Student: Which surface of the target does this nanobody cover? The target is a tail fiber assembly protein from Enterobacterales, possibly just one domain of it.

Target: MIKINAEKHRQFLAGQVRKQRDERLSSSDGKMATDSPFDKAAWSTYRQNLRNITEQEGFPEKIIWPIEPR

Starting nanobody: QVQLQESGGGLVQAGGSLRLSCAASGRTDSLDIMGWFRKAPGKEREFVAAISWSVDRIYYADSVKGRFAFSRDNAKNTVYLQMNSLKPEDTAVYYCVALEIYRTGKGLYGTKLYWGQGTQVTVSS

Structure prediction before any mutation:
Amino acid sequence: MIKINAEKHRQFLAGQVRKQRDERLSSSDGKMATDSPFDKAAWSTYRQNLRNITEQEGFPEKIIWPIEPR
Amino acid sequence: QVQLQESGGGLVQAGGSLRLSCAASGRTDSLDIMGWFRKAPGKEREFVAAISWSVDRIYYADSVKGRFAFSRDNAKNTVYLQMNSLKPEDTAVYYCVALEIYRTGKGLYGTKLYWGQGTQVTVSS
Repeated sequence: MIKINAEKHRQFLAGQVRKQRDERLSSSDGKMATDSPFDKAAWSTYRQNLRNITEQEGFPEKIIWPIEPR
Repeated sequence: QVQLQESGGGLVQAGGSLRLSCAASGRTDSLDIMGWFRKAPGKEREFVAAISWSVDRIYYADSVKGRFAFSRDNAKNTVYLQMNSLKPEDTAVYYCVALEIYRTGKGLYGTKLYWGQGTQVTVSS
């Protein structure tokens, strides 16, 4: 019983992390259209960190969110 | 740590040419981009040209396409900017810029920019 409830809670958190990751990826799509390769590399690095969000050791309970390029 | 050393700036008449060089030293194996920005009085810094090794591509600002040529010598960790058909509007301090991509201890990737001291290019009419 306790193990099943913890598993559902973890699945809920994982779903929320994936949803937030996808929203951040979507909101950054336009930033990849820059002519500057420096800006493109910074945004590409940010997006790669987002794509790898589920590979963090603390996933899904303790996430270090990438910080957007300025 | 990376150090960038520019050279090749100077005074030239409109229609003339200059060749800028930028040598990178130090820990250069993690650099992904090298290139040039310029800063004219009263204007913001603007991108000029660069190479990205991860994309394997050279980029130019629209204002310099067809006039400036970017090249590299990987053996010397040096990039060059051949500036032809120079105009007074090209007058600026030109900065060599490099971007390092590195892995943090938490599995995230970070970026770091390195800037040279700049070299003055002055194009007289």

Tutor: It covers a mostly helical patch running from the target's Pro37 and Phe38 through Ala41 and Thr45 to Asn49, plus Ile64 in a loop. The binder surrounds that phenylalanine with Ile33, Phe37, Phe47, Ala50, Val97, Leu99 and Leu113, and lays CDR3 along the rest. Numbering is sequential along each chain, with no antibody scheme. Every structure and verdict on binding here comes from prediction, not measurement.

Student: The first step is L108H, in CDR3. How does it fare?

Tutor: It ranks about the same, so the starting design remains the current lead. Leucine rests against the target's Asn49 and Ile64, whereas histidine meets Asn49, Asn52 and Gln56. Binder Gly107 gains a backbone hydrogen bond to target Asn52, while binder Lys106 leaves Ile64. The gains and losses seem to cancel.

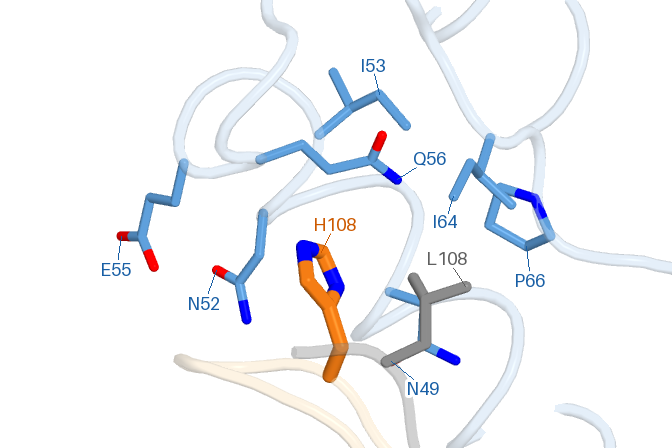
L108H near target Asn49, Asn52, Gln56 and Ile64, with the old side chain gray, the new one orange and target residues blue. Here and below, any dashes link polar atoms that lie close in one sampled model; only those that persist from model to model count as bonds in the text.

Student: What about A50S in CDR2 with V97I in CDR3?

Tutor: The pair ranks worse. Both original residues touch target Phe38, and the variant cannot be placed reliably. A hydroxyl or extra bulk may be unwelcome beside that ring, but neither mutation is isolated.

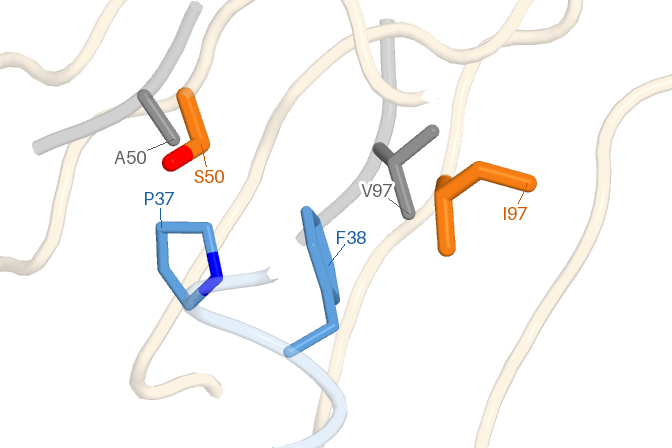
A50S and V97I beside target Pro37 and Phe38.

Student: And L113R, in CDR3?

Tutor: That ranks better and becomes the current lead. Arginine keeps leucine's contact with target Phe38 and adds a salt bridge to neighboring Asp39. Its hydrocarbon stem and positive tip plausibly suit a spot where a ring adjoins an acid.

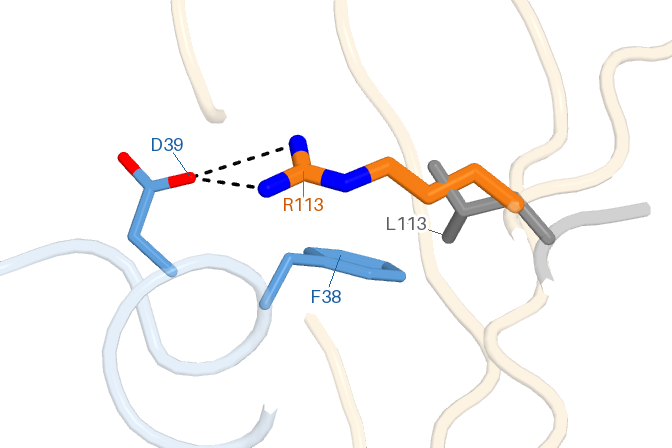
L113R with target Phe38 and Asp39.

Student: What does G35L do in CDR1?

Tutor: It ranks far worse. Glycine only grazes target Phe38, and with leucine no dependable arrangement emerges. The added side chain probably takes space the ring needs.

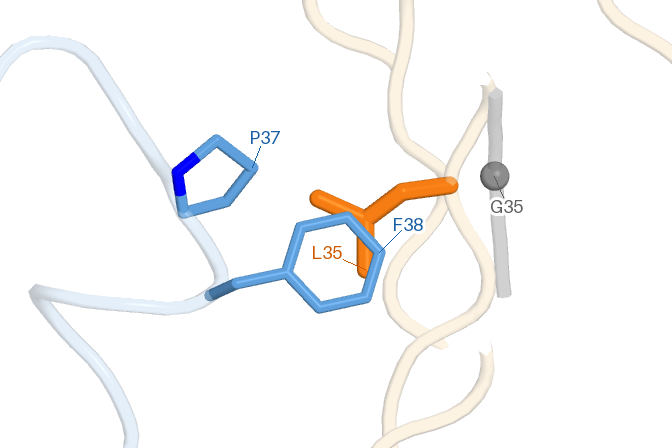
G35L laid onto the earlier design's pose, near target Pro37 and Phe38.

Student: Suppose CDR3 takes L99K and R113V together.

Tutor: The result ranks far worse. Leu99 and Arg113 both lie against target Phe38, and the new complex is too uncertain to read. Lysine brings charge to a nonpolar site and valine cannot form the salt bridge, so either could be responsible.

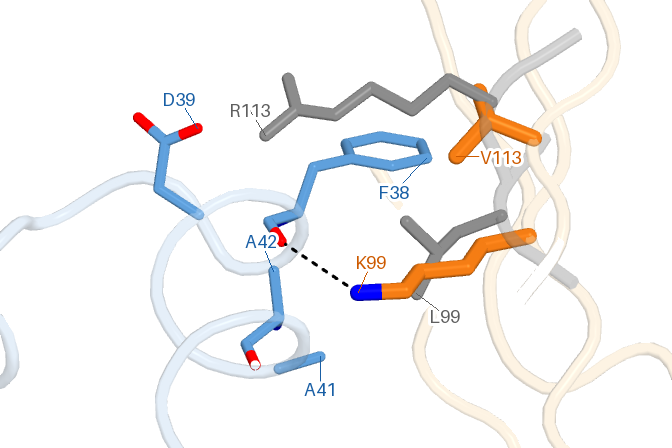
L99K and R113V with target Phe38, Asp39, Ala41 and Ala42.

Student: How about Y109H with T111I, in the same loop?

Tutor: This step ranks worse. Position 109 keeps its hydrogen bond to target Asn49, which uses the backbone, and position 111 still touches target Ala42 and Thr45. Binder Arg113 loses contact with target Phe38, but the contacts offer no clear explanation.

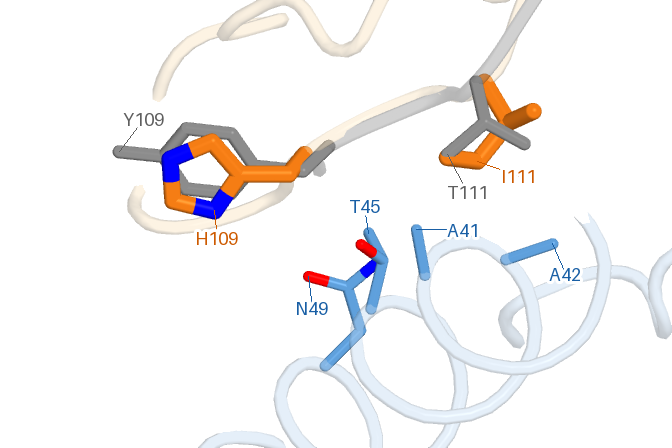
Y109H and T111I near target Ala42, Thr45 and Asn49.

Student: What happens with L108D?

Tutor: It ranks worse than the current lead. Aspartate stays against target Asn49 but gives up Ile64. A short, charged side chain apparently sacrifices leucine's nonpolar contact and gets nothing in return.

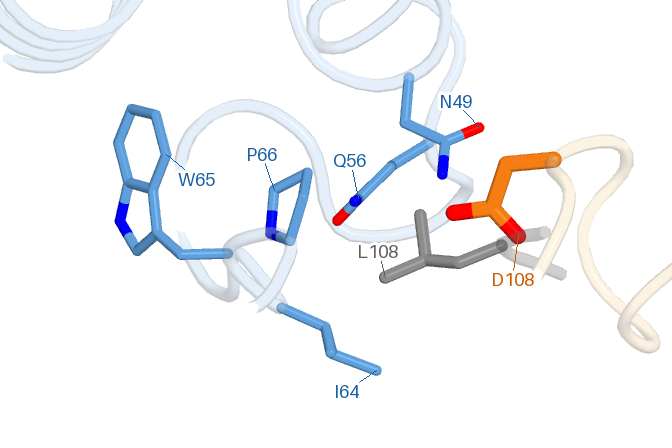
L108D near target Asn49, Gln56 and Ile64.

Student: And D32E in CDR1, combined with L108R?

Tutor: Together they rank better, and both are carried forward. Arg108 trades the target's Asn49 and Ile64 for Gln56. As with histidine, binder Gly107 gains a backbone hydrogen bond to target Asn52, and binder Lys106 leaves Ile64. Position 32 has no consistent contact before or after, so arginine's long, polar reach is the likelier cause, though that is an inference.

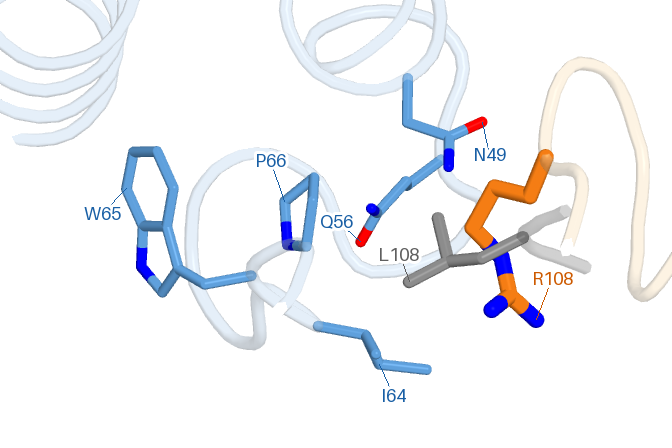
L108R near target Asn49, Gln56 and Ile64.

Student: Where does G35Y with Y109F land?

Tutor: It ranks far worse, with no trustworthy placement. Binder Tyr109 bonds to target Asn49 through its backbone, as phenylalanine also could. Suspicion therefore falls on the large ring replacing glycine beside target Phe38.

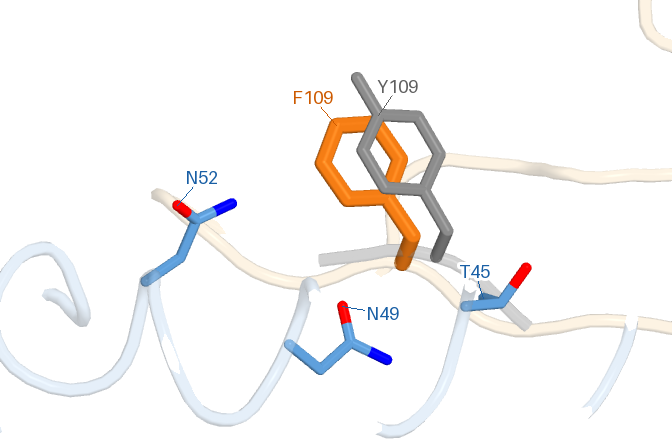
Y109F with target Thr45, Asn49 and Asn52.

Student: What comes of V97T and G107F, both in CDR3?

Tutor: That combination ranks worse. Thr97 still meets target Phe38, though it is more polar than valine. Phe107 loses the backbone bond to target Asn52 and merely brushes it. Binder Arg108 shifts from target Gln56 to Thr45, with hydrogen bonds to Ser44 and Asn49. Those new contacts apparently do not make up for the other changes.

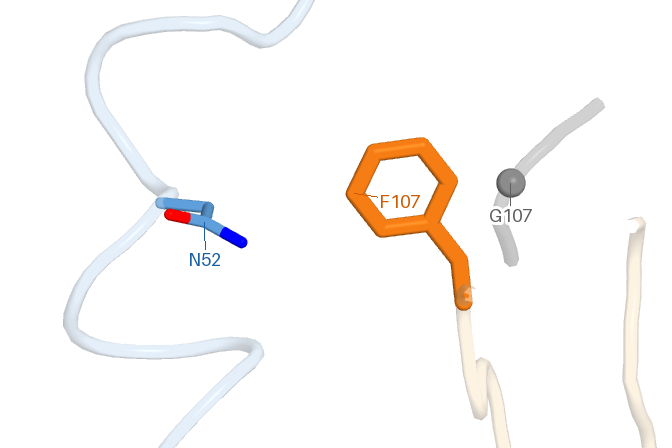
G107F near target Asn52, with the old binder laid onto the new pose.

Student: Then I101L with R113F, also in CDR3?

Tutor: These rank worse too. Leu101 settles against target Thr45, which isoleucine hardly reaches. Phe113 touches target Phe38 and Ala42 but cannot pair with Asp39. The lost salt bridge may outweigh the added packing.

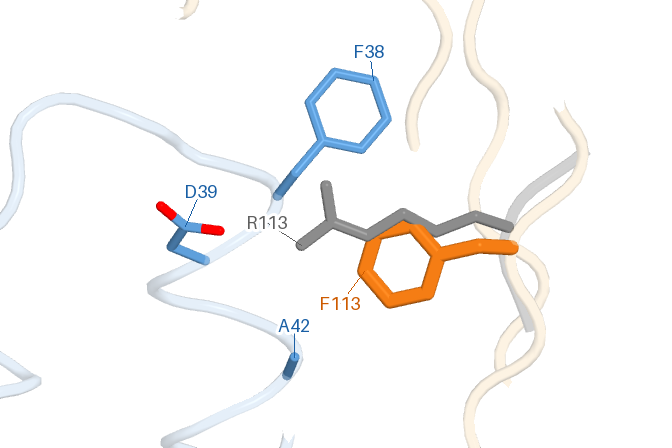
R113F with target Phe38, Asp39 and Ala42.

Student: How do M34Y in CDR1 and G107N compare with the current lead?

Tutor: They rank about level with it and are not kept. Either residue at 34 only skims target Phe38. Asn107 retains the backbone bond to target Asn52, rests against it and adds a hydrogen bond to target Glu55, yet the pair shows no net benefit.

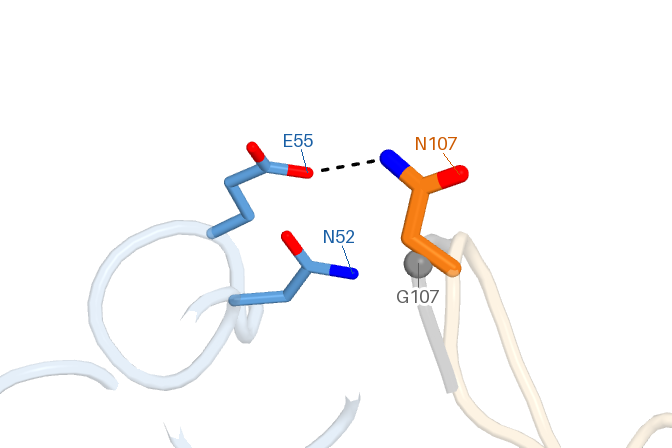
G107N with target Asn52 and Glu55.

Student: What about V55I, in CDR2?

Tutor: The ranking is essentially unchanged, so valine stays. Neither side chain makes lasting contact with the target, which fits that result.

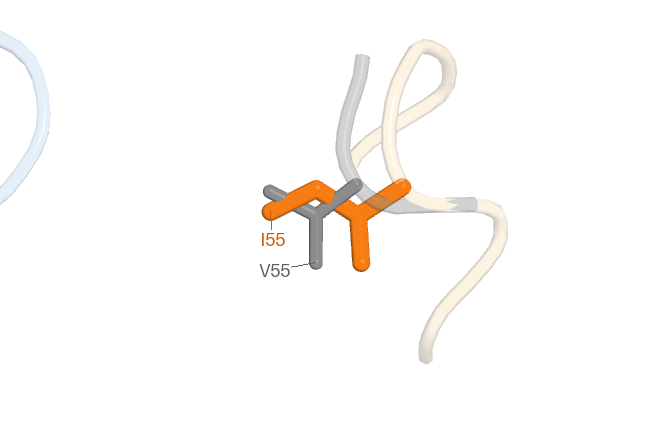
V55I, with no target residue close enough to be drawn.

Student: And G35S?

Tutor: It ranks far worse. Serine presses on target Phe38, and binder Leu99 gains target Ala41 and Ala42. However, binder Phe47 and Ala50 lose Phe38, and binder Ile33 loses target Pro37. Even a small side chain seems to unseat the ring, which fits the leucine and tyrosine variants. Glycine's contribution is probably the space it leaves.

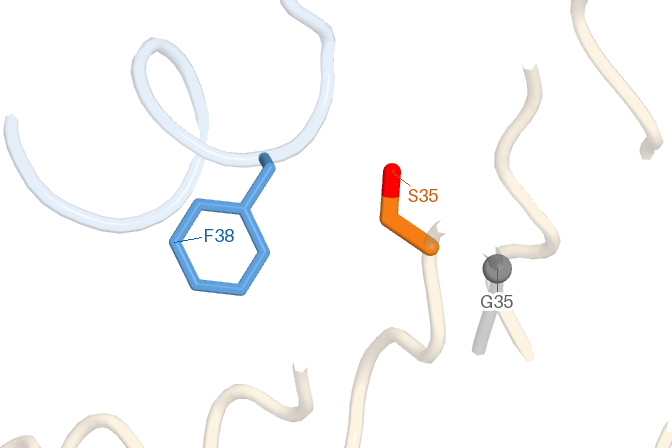
G35S beside target Phe38.

Student: What does T111I do alone?

Tutor: It ranks about the same and is set aside. Isoleucine touches target Ala42 as well as Thr45, while binder Arg113 comes off target Phe38, perhaps an even trade. This hints that Y109H contributes to the earlier pair's decline, although the background differs.

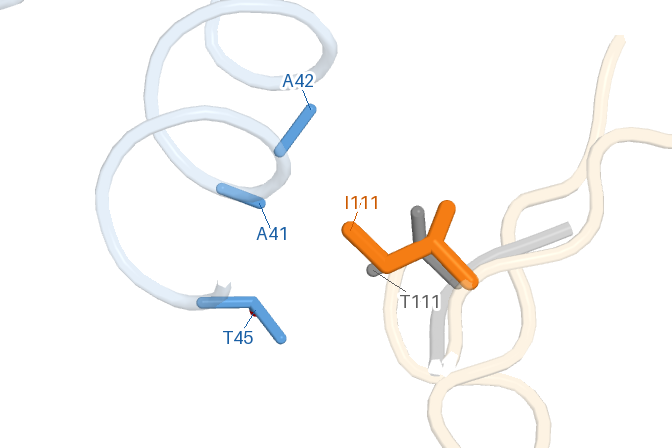
T111I with target Ala41, Ala42 and Thr45.

Student: How does A50G with R108P turn out?

Tutor: This pair ranks far worse. Removing alanine's methyl group ends its contact with target Phe38. Pro108 meets target Ile64 instead of Gln56, and binder Gly107 loses its bond to target Asn52. A thinner pocket wall, a loop constrained by proline, or both could account for it.

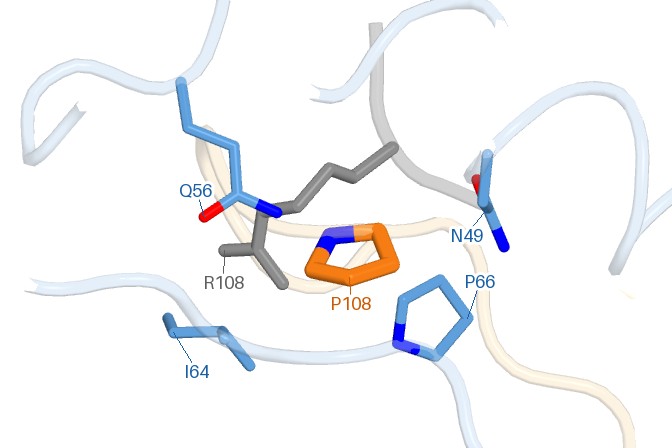
R108P near target Asn49, Gln56 and Ile64.

Student: What if L99Y accompanies G107N?

Tutor: Then the design ranks worse. Asn107 again bonds to target Asn52 and Glu55. Tyr99 keeps target Phe38 and adds Ala41 and Ala42, while binder Arg113 loses Phe38. Since G107N also appears in a neutral pair, crowding by tyrosine is the more plausible cause.

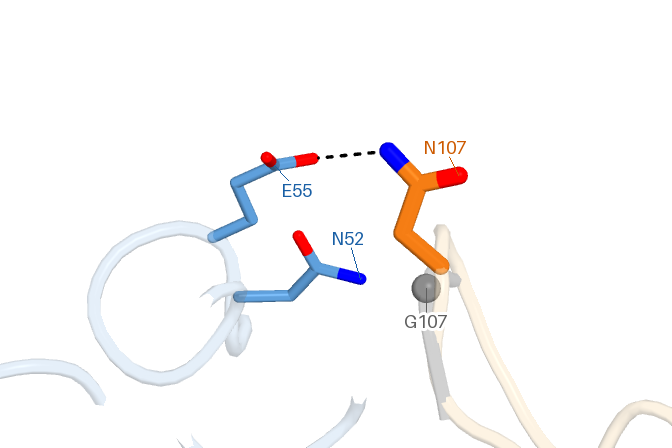
G107N beside target Asn52 and Glu55.

Student: And I33A, in CDR1?

Tutor: It ranks on a par with the current lead, which keeps isoleucine. Alanine still touches target Phe38 but no longer Pro37, suggesting that this particular proline contact matters little.

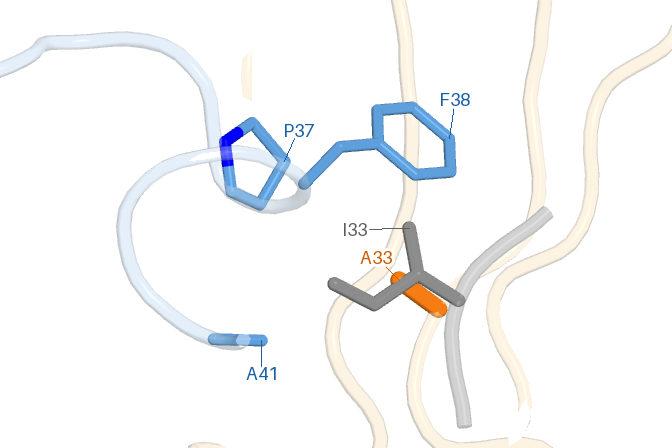
I33A with target Pro37, Phe38 and Ala41.

Student: How does T111V fare?

Tutor: It ranks better and becomes the current lead. Valine keeps target Thr45 and adds Ala42, while binder Leu99 gains target Ala41. Replacing threonine's hydroxyl with a methyl gives a nonpolar surface of nearly the same size. That probably suits these alanines without the extra bulk that may offset isoleucine's gain.

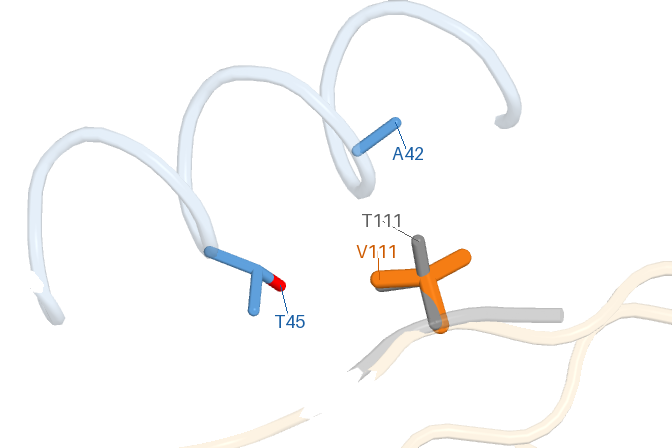
T111V with target Ala42 and Thr45.

Student: Which design is best overall?

Tutor: The one carrying D32E, L108R, T111V and L113R. It ranks far better than the start, and its predicted interface is moderately confident.

Final nanobody: QVQLQESGGGLVQAGGSLRLSCAASGRTDSLEIMGWFRKAPGKEREFVAAISWSVDRIYYADSVKGRFAFSRDNAKNTVYLQMNSLKPEDTAVYYCVALEIYRTGKGRYGVKRYWGQGTQVTVSS

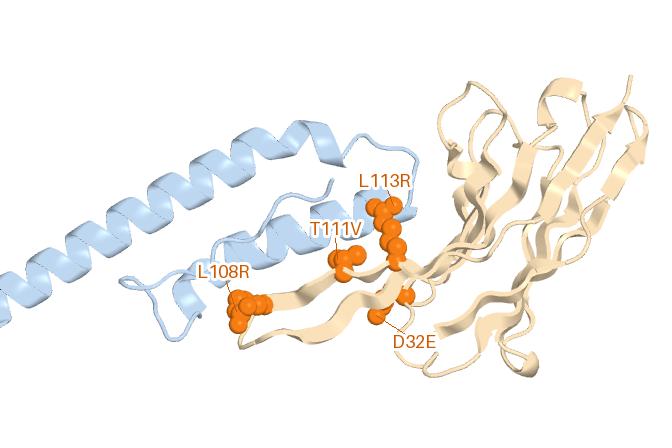
The whole final complex, with the target pale blue, the binder pale orange and side chains that differ from the start as orange spheres.

Student: So what does this target want from a binder?

Tutor: The predictions favor a nonpolar pocket for the target's Phe38, lined by binder Ile33, Phe37, Phe47, Ala50, Val97 and Leu99, with Gly35 leaving room. Along CDR3, they favor arginine at 113 to pair with target Asp39, and a compact valine at 111 against target Ala42 and Thr45. They also favor a loop whose backbone at 107 and 109 bonds to target Asn52 and Asn49, probably helped by arginine at 108 against target Gln56.

Above all, they argue against adding a side chain at binder position 35, and they also disfavor aspartate at 108. Paired mutations suggest, less directly, avoiding polar or oversized residues in the pocket lining, glycine at 50, phenylalanine at 107, proline at 108 and loss of the positive charge at 113.